# A minibinder for a Collinsella nucleotidyltransferase domain-containing protein

The surface this binder covers is a helical stretch of its target, together with a neighbouring loop and strand. It mixes acidic side chains with exposed leucines and a tryptophan. The target is a nucleotidyltransferase domain-containing protein from an unclassified Collinsella, and the sequence shown may be just one domain of it.

Target: MRTLEEARNTLQISQEDIDFIIEGILRAGEPIVIIAYGSRARGEADEYSDYDILCLSALEGCELKEHSLAADGELWGLARDLDFLVLNVDEFRAGLKAGNEFACDVDRDGVVLYGTV

Starting binder, 93 residues: MRPEEALEKVIDALGDEYGELTDDVRDKIIKVHNDFFKENPNPTEPALAKAFIGLEAIVVFYQVPDLSDEKFNKIHKKVFKRGKKIHADYLAN

The two are predicted to dock like this:
């Protein structure tokens, strides 16, 4: 994964929207990391492309669902369509070791907006 | 649209995606929705968003508490998009 600074000229998400996303997610609870992925992270998006955002969390089960619901409530006002996903960090790492395609794509193309992997 | 029409659309969206709502869950949703609009007759968009999330949470935790995280993520994504459209239509008219 790349840092936001490394991806500045490739990532097709405005700094204003990045700040809104980070602040909204943090109001709902602190994740381990917030990652932008998908076509906007690859620089392949058009003006209609969703923002693809992944939170990796220490939470699972009911607590993860509560965090996911609360975070989406905070992000509702975002002008762009948001594809927001919360995953347990240990399950994501296990998927990476197992060669899960989504996890590998995120690891390869992802841009860290907040926190560390 | 009126709050009763928005309620109908929310119930339809939740039932379509999470499965037919049980009577208990439906009654809880109706009560929470009605109480919200009684206290917030002209709600802002953020207030509507939090109200919708509260109604979805009733389904998630009372009707499908054993739903896997993967299935939850897929269903919630669809419900969230439908909820945003319902509220945009409500606020527009």
């Amino acid at each position: 994964m790349r840092t936001l600074e490394e991806a500045r000229n490739t990532l097709q998400i405005s700094q204003e929207d990045i700040d809104f996303i980070i602040e909204g997610i943090l109001r709902a609870g602190e994740p381990i990391v917030i990652i932008a992925y998908g076509s906007r992270a690859r620089g392949e998006a058009d003006e209609y492309s969703d923002y693809d955002i992944l939170c990796l969390s220490a939470l699972e089960g009911c607590e993860l669902k509560e965090h996911s619901l609360a975070a989406d409530g905070e992000l509702w006002g975002l002008a762009r369509d948001l594809d927001f996903l919360v995953l347990n960090v240990d399950e994501f790492r296990a998927g990476l070791k197992a060669g899960n395609e989504f996890a590998c794509d995120v690891d390869r193309d992802g841009v860290v907006l907040y926190g560390t992997v | 649209m009126r709050p009763e029409e928005a309620l109908e659309k929310v119930i339809d969206a939740l039932g379509d995606e999470y499965g037919e709502l049980t009577d208990d869950v439906r009654d809880k949703i109706i009560k929470v929705h009605n109480d919200f609009f009684k206290e917030n007759p002209n709600p802002t968009e953020p207030a509507l968003a939090k109200a919708f999330i509260g109604l979805e949470a009733i389904v998630v935790f009372y009707q499908v508490p054993d739903l896997s995280d993967e299935k939850f993520n897929k269903i919630h994504k669809k419900v969230f998009k439908r909820g945003k459209k319902i509220h945009a239509d409500y606020l527009a008219n």

The binder's third and fourth helices lie across the target from Gly61 to Trp76 and reach Asp83 and Leu85 on the strand. All structures and changes in binding described here are predictions, not measurements. Each variant is made from, and compared with, the best design so far, called the template.

## Glutamate 45 to threonine, lysine 77 to aspartate

Q: What happens with one replacement in each of the binder's two contact helices?

A: The modelled interaction gets weaker. Binder Glu45 rests against target Trp76, which the shorter threonine only grazes. Binder Lys77 forms a salt bridge with target Asp83, whereas aspartate sets two negative charges side by side. Binder Lys81 picks up the bridge, apparently without making up for these changes.

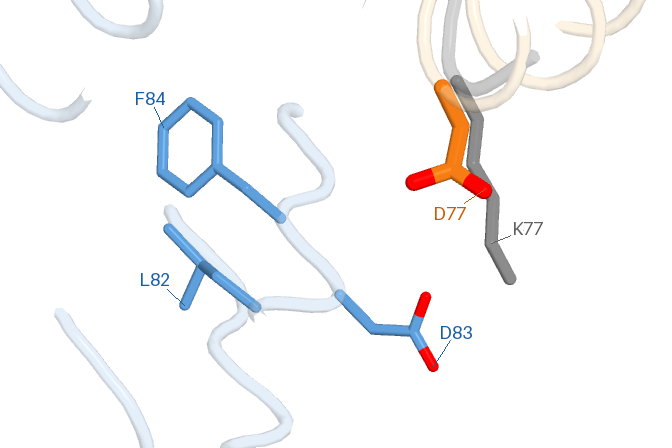
Lysine 77 to aspartate near target Leu82, Asp83 and Phe84, with the old side chain gray, the new one orange and target residues blue. Throughout, dashed lines are the polar contacts of just the one model drawn; the text follows the consensus of the predictions, so the two can differ.

## Phenylalanine 52 to tyrosine, isoleucine 53 to leucine

Q: How do two conservative replacements in the third helix fare?

A: Computed binding goes down. In the template both residues touch target Trp76, and Ile53 also meets target Leu69. An added hydroxyl or a shifted branch could disturb that fit, but the variant cannot be placed reliably, so the cause stays open.

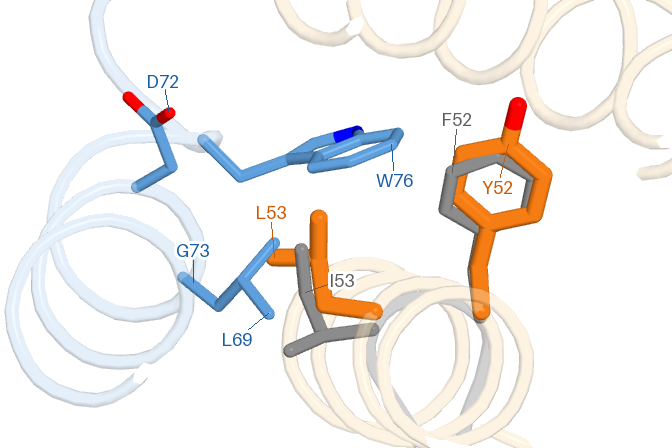
Phenylalanine 52 to tyrosine and isoleucine 53 to leucine, with target Leu69, Asp72, Gly73 and Trp76.

## Asparagine 73 to glutamate

Q: What does an acid at this fourth-helix position do?

A: The variant falls far behind in the prediction. Binder Asn73 sits against Leu85 on the target's strand. Glutamate is longer and charged, plausibly a poor neighbour for a leucine on an already acidic surface, though no dependable binding arrangement emerges to confirm this.

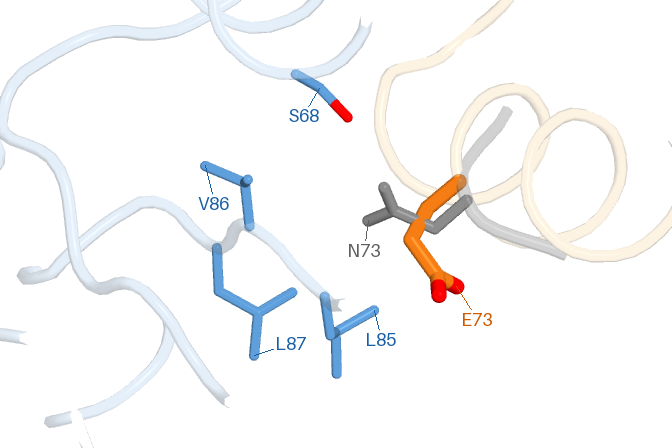
Asparagine 73 to glutamate beside target Ser68, Leu85, Val86 and Leu87.

## Phenylalanine 61 to methionine, phenylalanine 72 to glutamate

Q: What follows when two of the binder's aromatic rings are replaced together?

A: The modelled interaction gets much weaker. Binder Phe61 covers target Cys62, Lys65 and Glu66, while binder Phe72 covers Lys65, Ser68 and Leu69. Trading these broad nonpolar faces for a flexible chain and a charge probably undoes that packing. The variant's position is uncertain, and the two effects cannot be separated.

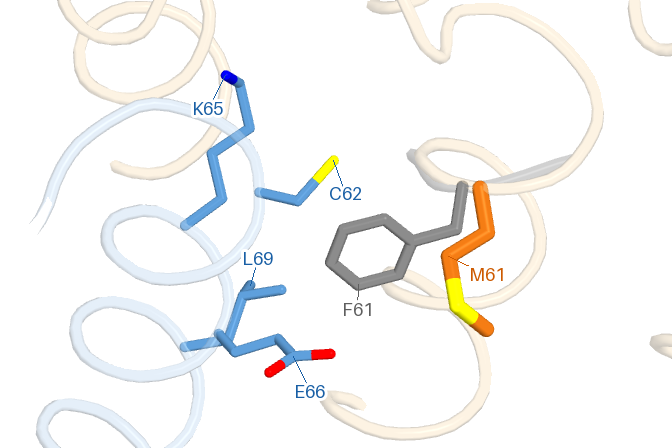
Phenylalanine 61 to methionine, with the variant laid onto the template's pose, near target Cys62, Lys65, Glu66 and Leu69.

## Phenylalanine 52 to tyrosine, phenylalanine 61 to isoleucine

Q: How does this pair of third-helix replacements compare with the template?

A: It comes out behind in the prediction, with no trustworthy placement. Isoleucine may be too compact to span target Cys62, Lys65 and Glu66 as the ring does. However, Tyr52, replacing a residue that touches target Trp76, has now appeared in two weaker variants and could equally be responsible.

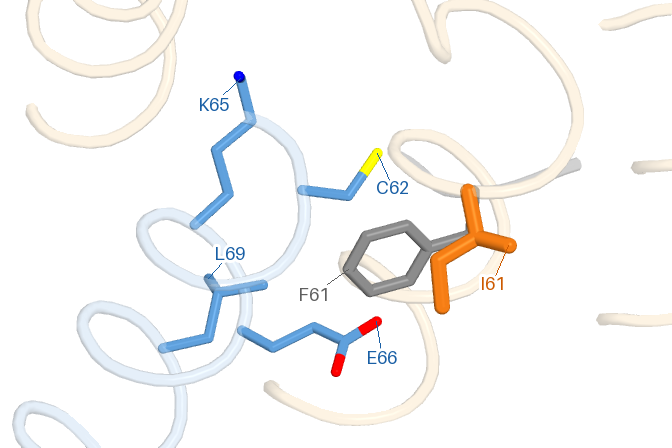
Phenylalanine 61 to isoleucine beside target Cys62, Lys65, Glu66 and Leu69.

## Isoleucine 53 to serine, alanine 57 to threonine

Q: What is the effect of two hydroxyl groups a helical turn apart?

A: Computed binding drops. Binder Ile53 spans target Leu69 and Trp76, and Ala57 just brushes Leu69. A small, polar serine would likely leave those hydrophobic side chains less covered, but the model is too uncertain to show this or to reveal threonine's part.

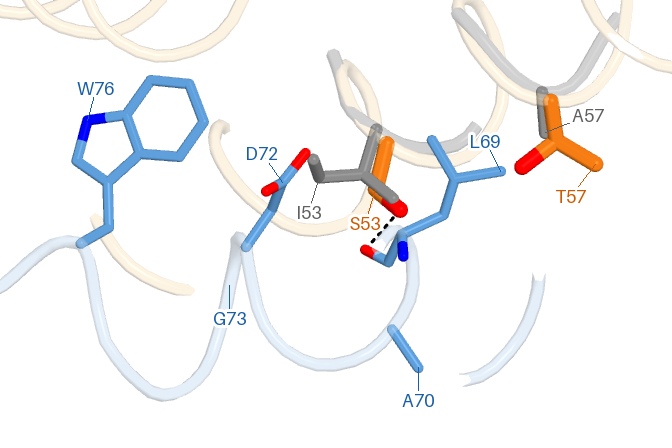
Isoleucine 53 to serine and alanine 57 to threonine, with target Leu69, Ala70, Asp72, Gly73 and Trp76.

## Lysine 50 to phenylalanine, phenylalanine 80 to leucine

Q: What if the third helix gains a ring and the fourth gives one up?

A: The modelled interaction gets much stronger, and this variant becomes the template. Binder Lys50 gives up its salt bridge with target Glu74, and phenylalanine lies over Gly73 and Glu74 instead. Glycine has no side chain, so it plausibly leaves a flat patch for the ring. Binder Leu80 keeps the old contacts with target Asp72 and Trp76 using less bulk, while binder His76 comes off target Leu69. Either replacement, or both, may supply the gain.

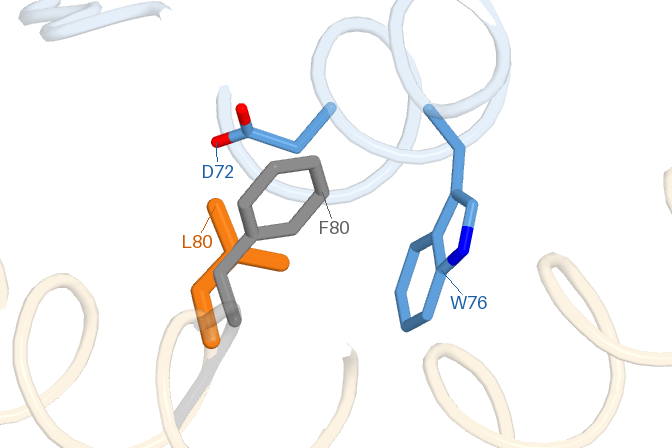
Phenylalanine 80 to leucine next to target Asp72 and Trp76.

## Isoleucine 53 to leucine, aspartate 69 to serine

Q: How does the template respond to an isomer at one site and a smaller side chain at another?

A: Computed binding stays about level, and the template is kept. Binder Leu53 still touches target Trp76 but exchanges Leu69 for Asp72. Binder Asp69 has a hydrogen bond to the target's Gly61 backbone and a salt bridge with Lys65, but lies near the like-charged Glu91. Serine sheds all of these and only skims target Leu64, so lost attraction and relieved repulsion may roughly cancel. Binder Asn73 also loses a hydrogen bond that it makes in the template to the target's Val86 backbone.

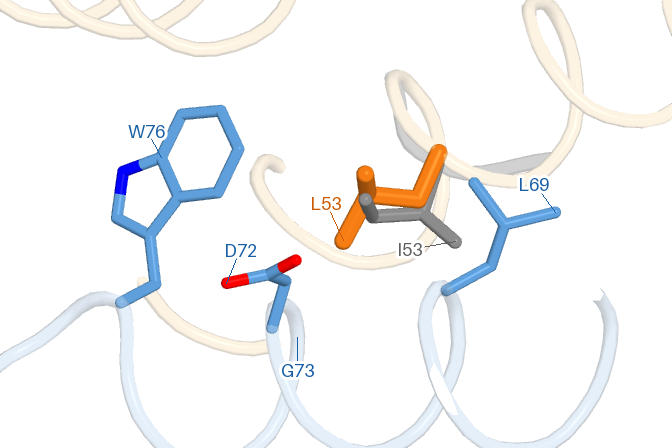
Isoleucine 53 to leucine among target Leu69, Asp72, Gly73 and Trp76.

## Histidine 76 to asparagine, leucine 80 to isoleucine

Q: What comes of changing adjacent turns of the fourth helix?

A: Computed binding falls sharply, and the variant has no reliable position on the target. In the template, binder His76 presses on target Asp72 and hydrogen-bonds to it, while Leu80 touches Asp72 and Trp76. Both replacements therefore alter the packing around the same aspartate.

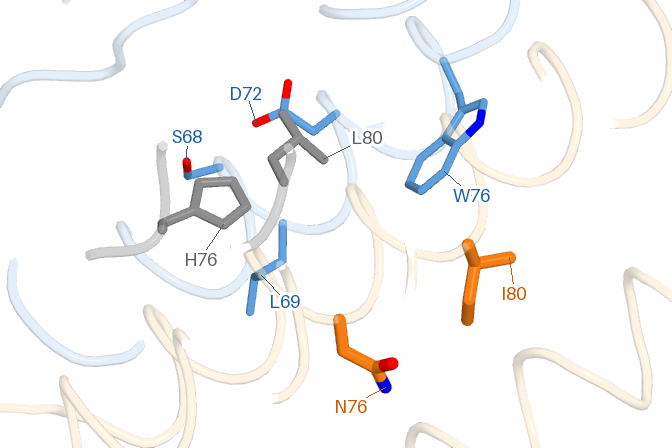
Histidine 76 to asparagine and leucine 80 to isoleucine, laid onto the template's pose, with target Ser68, Leu69, Asp72 and Trp76.

## Histidine 76 to asparagine

Q: What does this replacement do by itself?

A: It lands far behind in the prediction, again without a credible pose. Asparagine alone is thus enough for a large loss, which leaves Ile80 unjudged. An amide can form hydrogen bonds, but it may lack the reach and shape that histidine offers target Asp72.

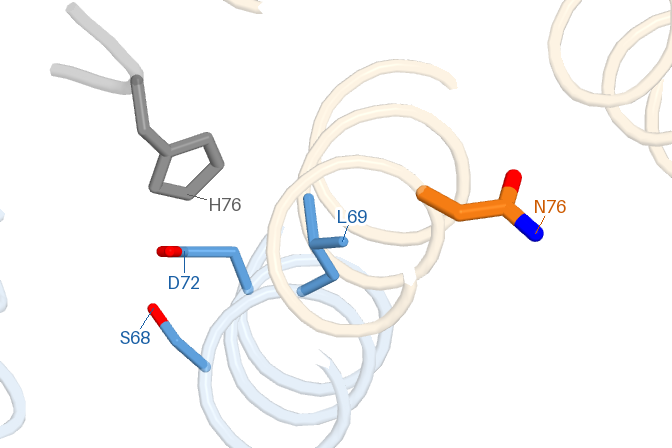
Histidine 76 to asparagine, laid onto the template's pose, near target Ser68, Leu69 and Asp72.

## Lysine 38 to glutamate, aspartate 69 to isoleucine

Q: How does a second-helix charge reversal fare alongside a nonpolar residue in the fourth helix?

A: The modelled interaction weakens greatly. Binder position 38 has no lasting target contact in either form. Ile69 settles against target Leu64 and Val86, giving up the polar links to Gly61 and Lys65. Serine lost those links with little net change, so the branched bulk may be the trouble, or Glu38 may act indirectly.

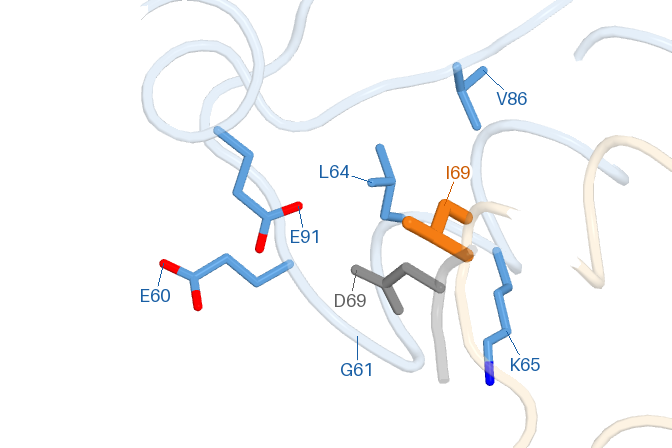
Aspartate 69 to isoleucine among target Glu60, Gly61, Leu64, Lys65, Val86 and Glu91.

## Alanine 57 to serine

Q: What does a single added hydroxyl in the third helix do?

A: Computed binding is essentially unchanged, and the template keeps alanine. Both residues make only glancing contact with target Leu69, which suggests that this position tolerates a small polar group.

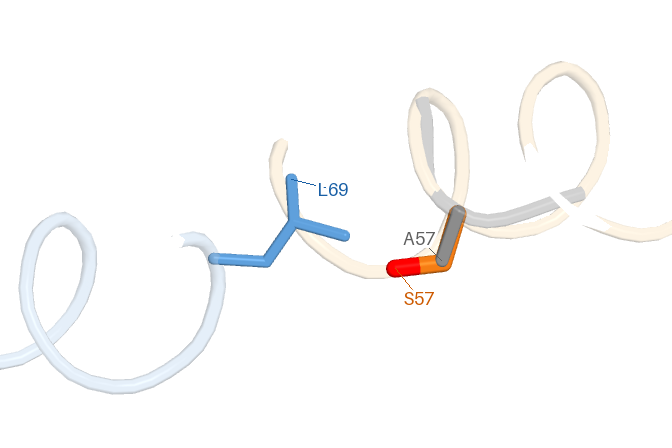
Alanine 57 to serine near target Leu69.

## Phenylalanine 61 to lysine, aspartate 69 to tyrosine

Q: What happens when a ring becomes a charge and a charge becomes a ring?

A: The variant comes out far behind in the prediction. Binder Lys61 makes no stable contact where phenylalanine covered target Cys62, Lys65, Glu66 and Leu69. Tyr69 replaces aspartate's polar links with packing on target Leu64, Lys65, Leu85 and Val86, plus a hydrogen bond to the Val86 backbone. Binder Asn73 loses its own bond to that backbone, and Phe72 leaves target Ser68. Tyrosine may be displacing its neighbours, although losing Phe61 could also explain the result.

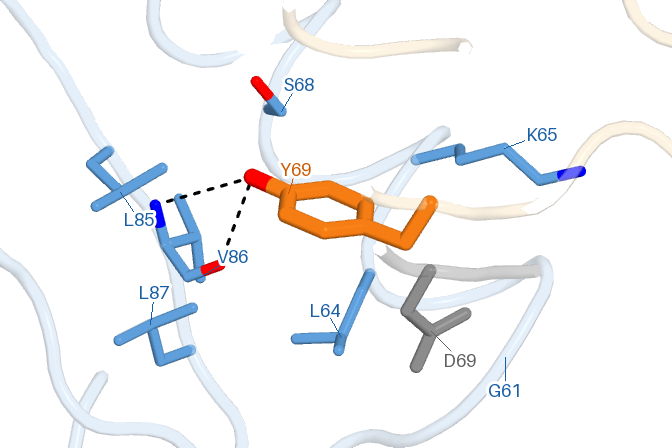
Aspartate 69 to tyrosine with target Gly61, Leu64, Lys65, Ser68, Leu85, Val86 and Leu87.

## Leucine 80 to arginine

Q: How does a long, positive side chain fare at this fourth-helix site?

A: Computed binding goes down steeply. Arginine keeps the contacts with target Asp72 and Trp76, adding a salt bridge to Asp72 and a hydrogen bond to the Leu82 backbone. Binder Lys84 gains backbone hydrogen bonds too, while Phe61 slips off target Leu69. These mostly added contacts do not explain the loss. One possibility is that the site accommodates a large, charged group poorly.

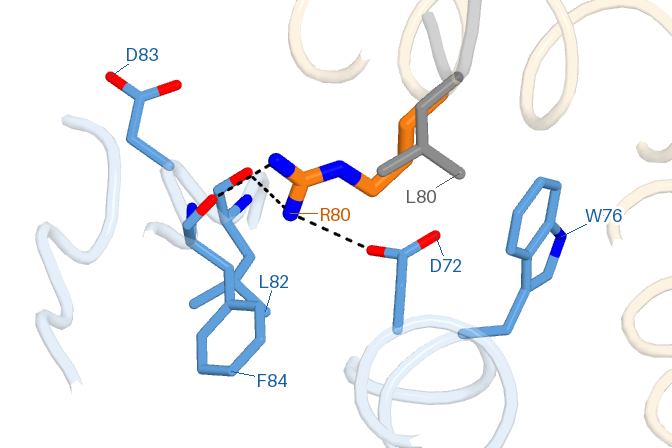
Leucine 80 to arginine beside target Asp72, Trp76, Leu82, Asp83 and Phe84.

## Phenylalanine 72 to glutamine, lysine 84 to asparagine

Q: What do two amides in the fourth helix bring?

A: The modelled interaction becomes much weaker, with no convincing placement. In the template, binder Phe72 lies on target Lys65, Ser68 and Leu69, and Lys84 leans on target Trp76. Both amides offer less nonpolar surface. This echoes the variant with glutamate 72, though neither tests that position alone.

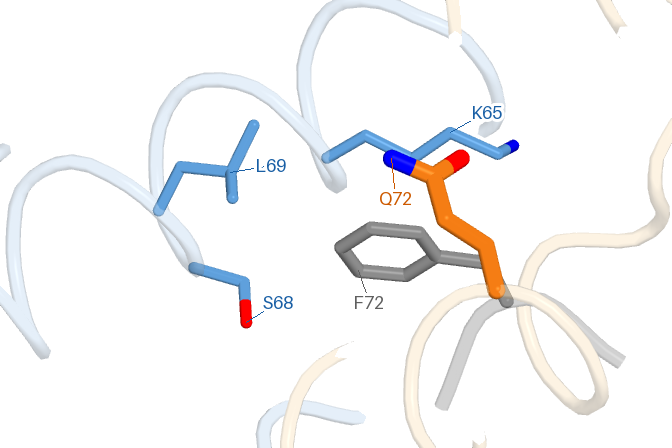
Phenylalanine 72 to glutamine, laid onto the template's pose, near target Lys65, Ser68 and Leu69.

## Glycine 83 to methionine, histidine 87 to valine

Q: How do two nonpolar replacements late in the fourth helix fare?

A: Computed binding goes up, and both enter the template. Binder Met83, like the glycine, only grazes target Trp76. Val87 touches that ring but lacks histidine's hydrogen bond to it; binder Glu45 forms one instead, and Phe52 loses contact with the ring. These shifts do not clearly explain the gain. Methionine may steady the helix, since it favors that structure more than glycine does.

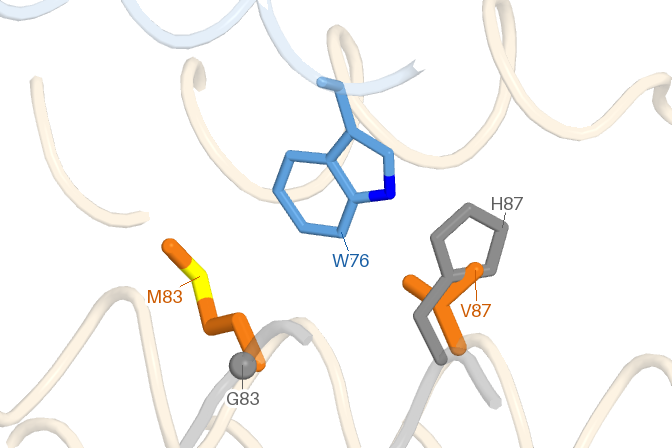
Glycine 83 to methionine and histidine 87 to valine around target Trp76.

## Leucine 67 to alanine, leucine 80 to phenylalanine

Q: What if a loop residue shrinks while position 80 returns to its starting ring?

A: The variant finishes far behind in the prediction, although the contacts at both positions look the same. Binder Ala67 keeps the backbone hydrogen bond to target Lys65, and Phe80 touches target Asp72 and Trp76. The ring may crowd its site, or alanine may support the binder's loop less well.

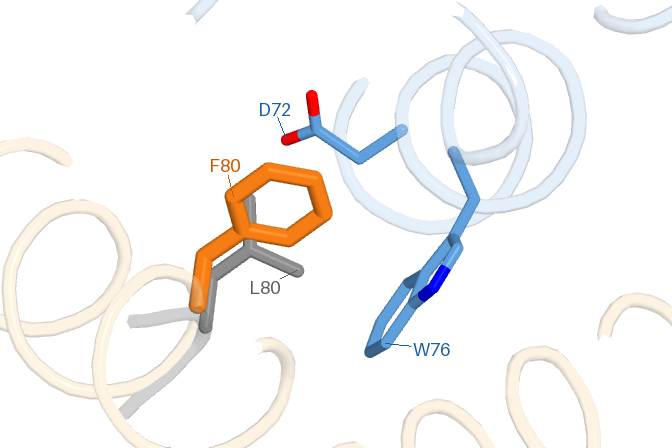
Leucine 80 to phenylalanine against target Asp72 and Trp76.

## Valine 87 to histidine

Q: What happens when histidine returns with methionine 83 still in place?

A: The modelled interaction gets stronger, and this variant becomes the template. Binder His87 both touches target Trp76 and hydrogen-bonds to it, which valine cannot do. Binder Phe52 regains the tryptophan as Glu45 withdraws. Only Met83 distinguishes this design from the earlier template with Gly83 and His87, so the predicted gain over that design belongs to methionine.

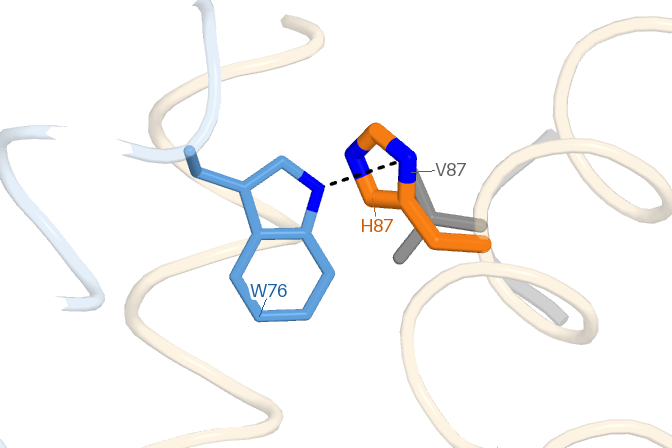
Valine 87 to histidine beside target Trp76.

## The resulting design

The best design carries lysine 50 to phenylalanine, phenylalanine 80 to leucine and glycine 83 to methionine. Its computed binding is far stronger than the starting binder's, and its interface is modelled with confidence.

Final binder: MRPEEALEKVIDALGDEYGELTDDVRDKIIKVHNDFFKENPNPTEPALAFAFIGLEAIVVFYQVPDLSDEKFNKIHKKVLKRMKKIHADYLAN

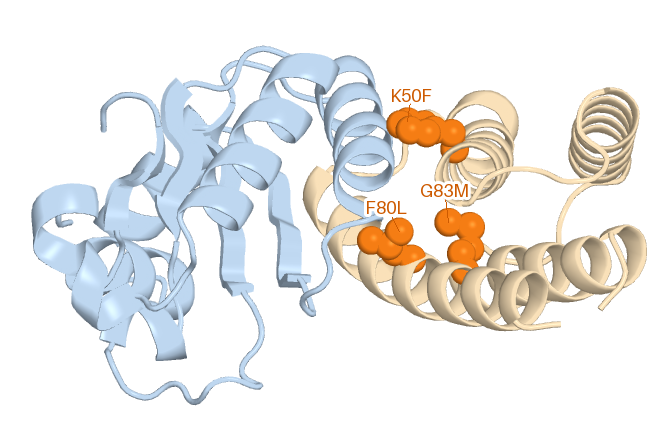
The whole final complex, with the target pale blue, the binder pale orange and side chains that differ from the start as orange spheres.

## What this target wants from a binder

The predictions favor enclosing target Trp76 with mostly nonpolar surface, supplied here by binder Ala49, Phe52, Ile53, Leu80, Met83 and Lys84, with His87 adding a hydrogen bond. They favor Phe50 over target Gly73 and Glu74, in combination with Leu80. Rings at binder positions 61 and 72 cover the area around target Lys65 and Leu69, and appear worth keeping, though they were only changed alongside other residues.

Among polar contacts, the models prefer binder His76 at target Asp72 and Asn73 against the target's strand. Paired replacements also suggest a positive residue at 77, facing target Asp83, and a small polar one at 69. Position 57 accepts alanine or serine.

The predictions argue against glutamate at 73, asparagine at 76 and arginine at 80, and more tentatively against bulk at 69. On this surface, an extra salt bridge does not guarantee stronger computed binding.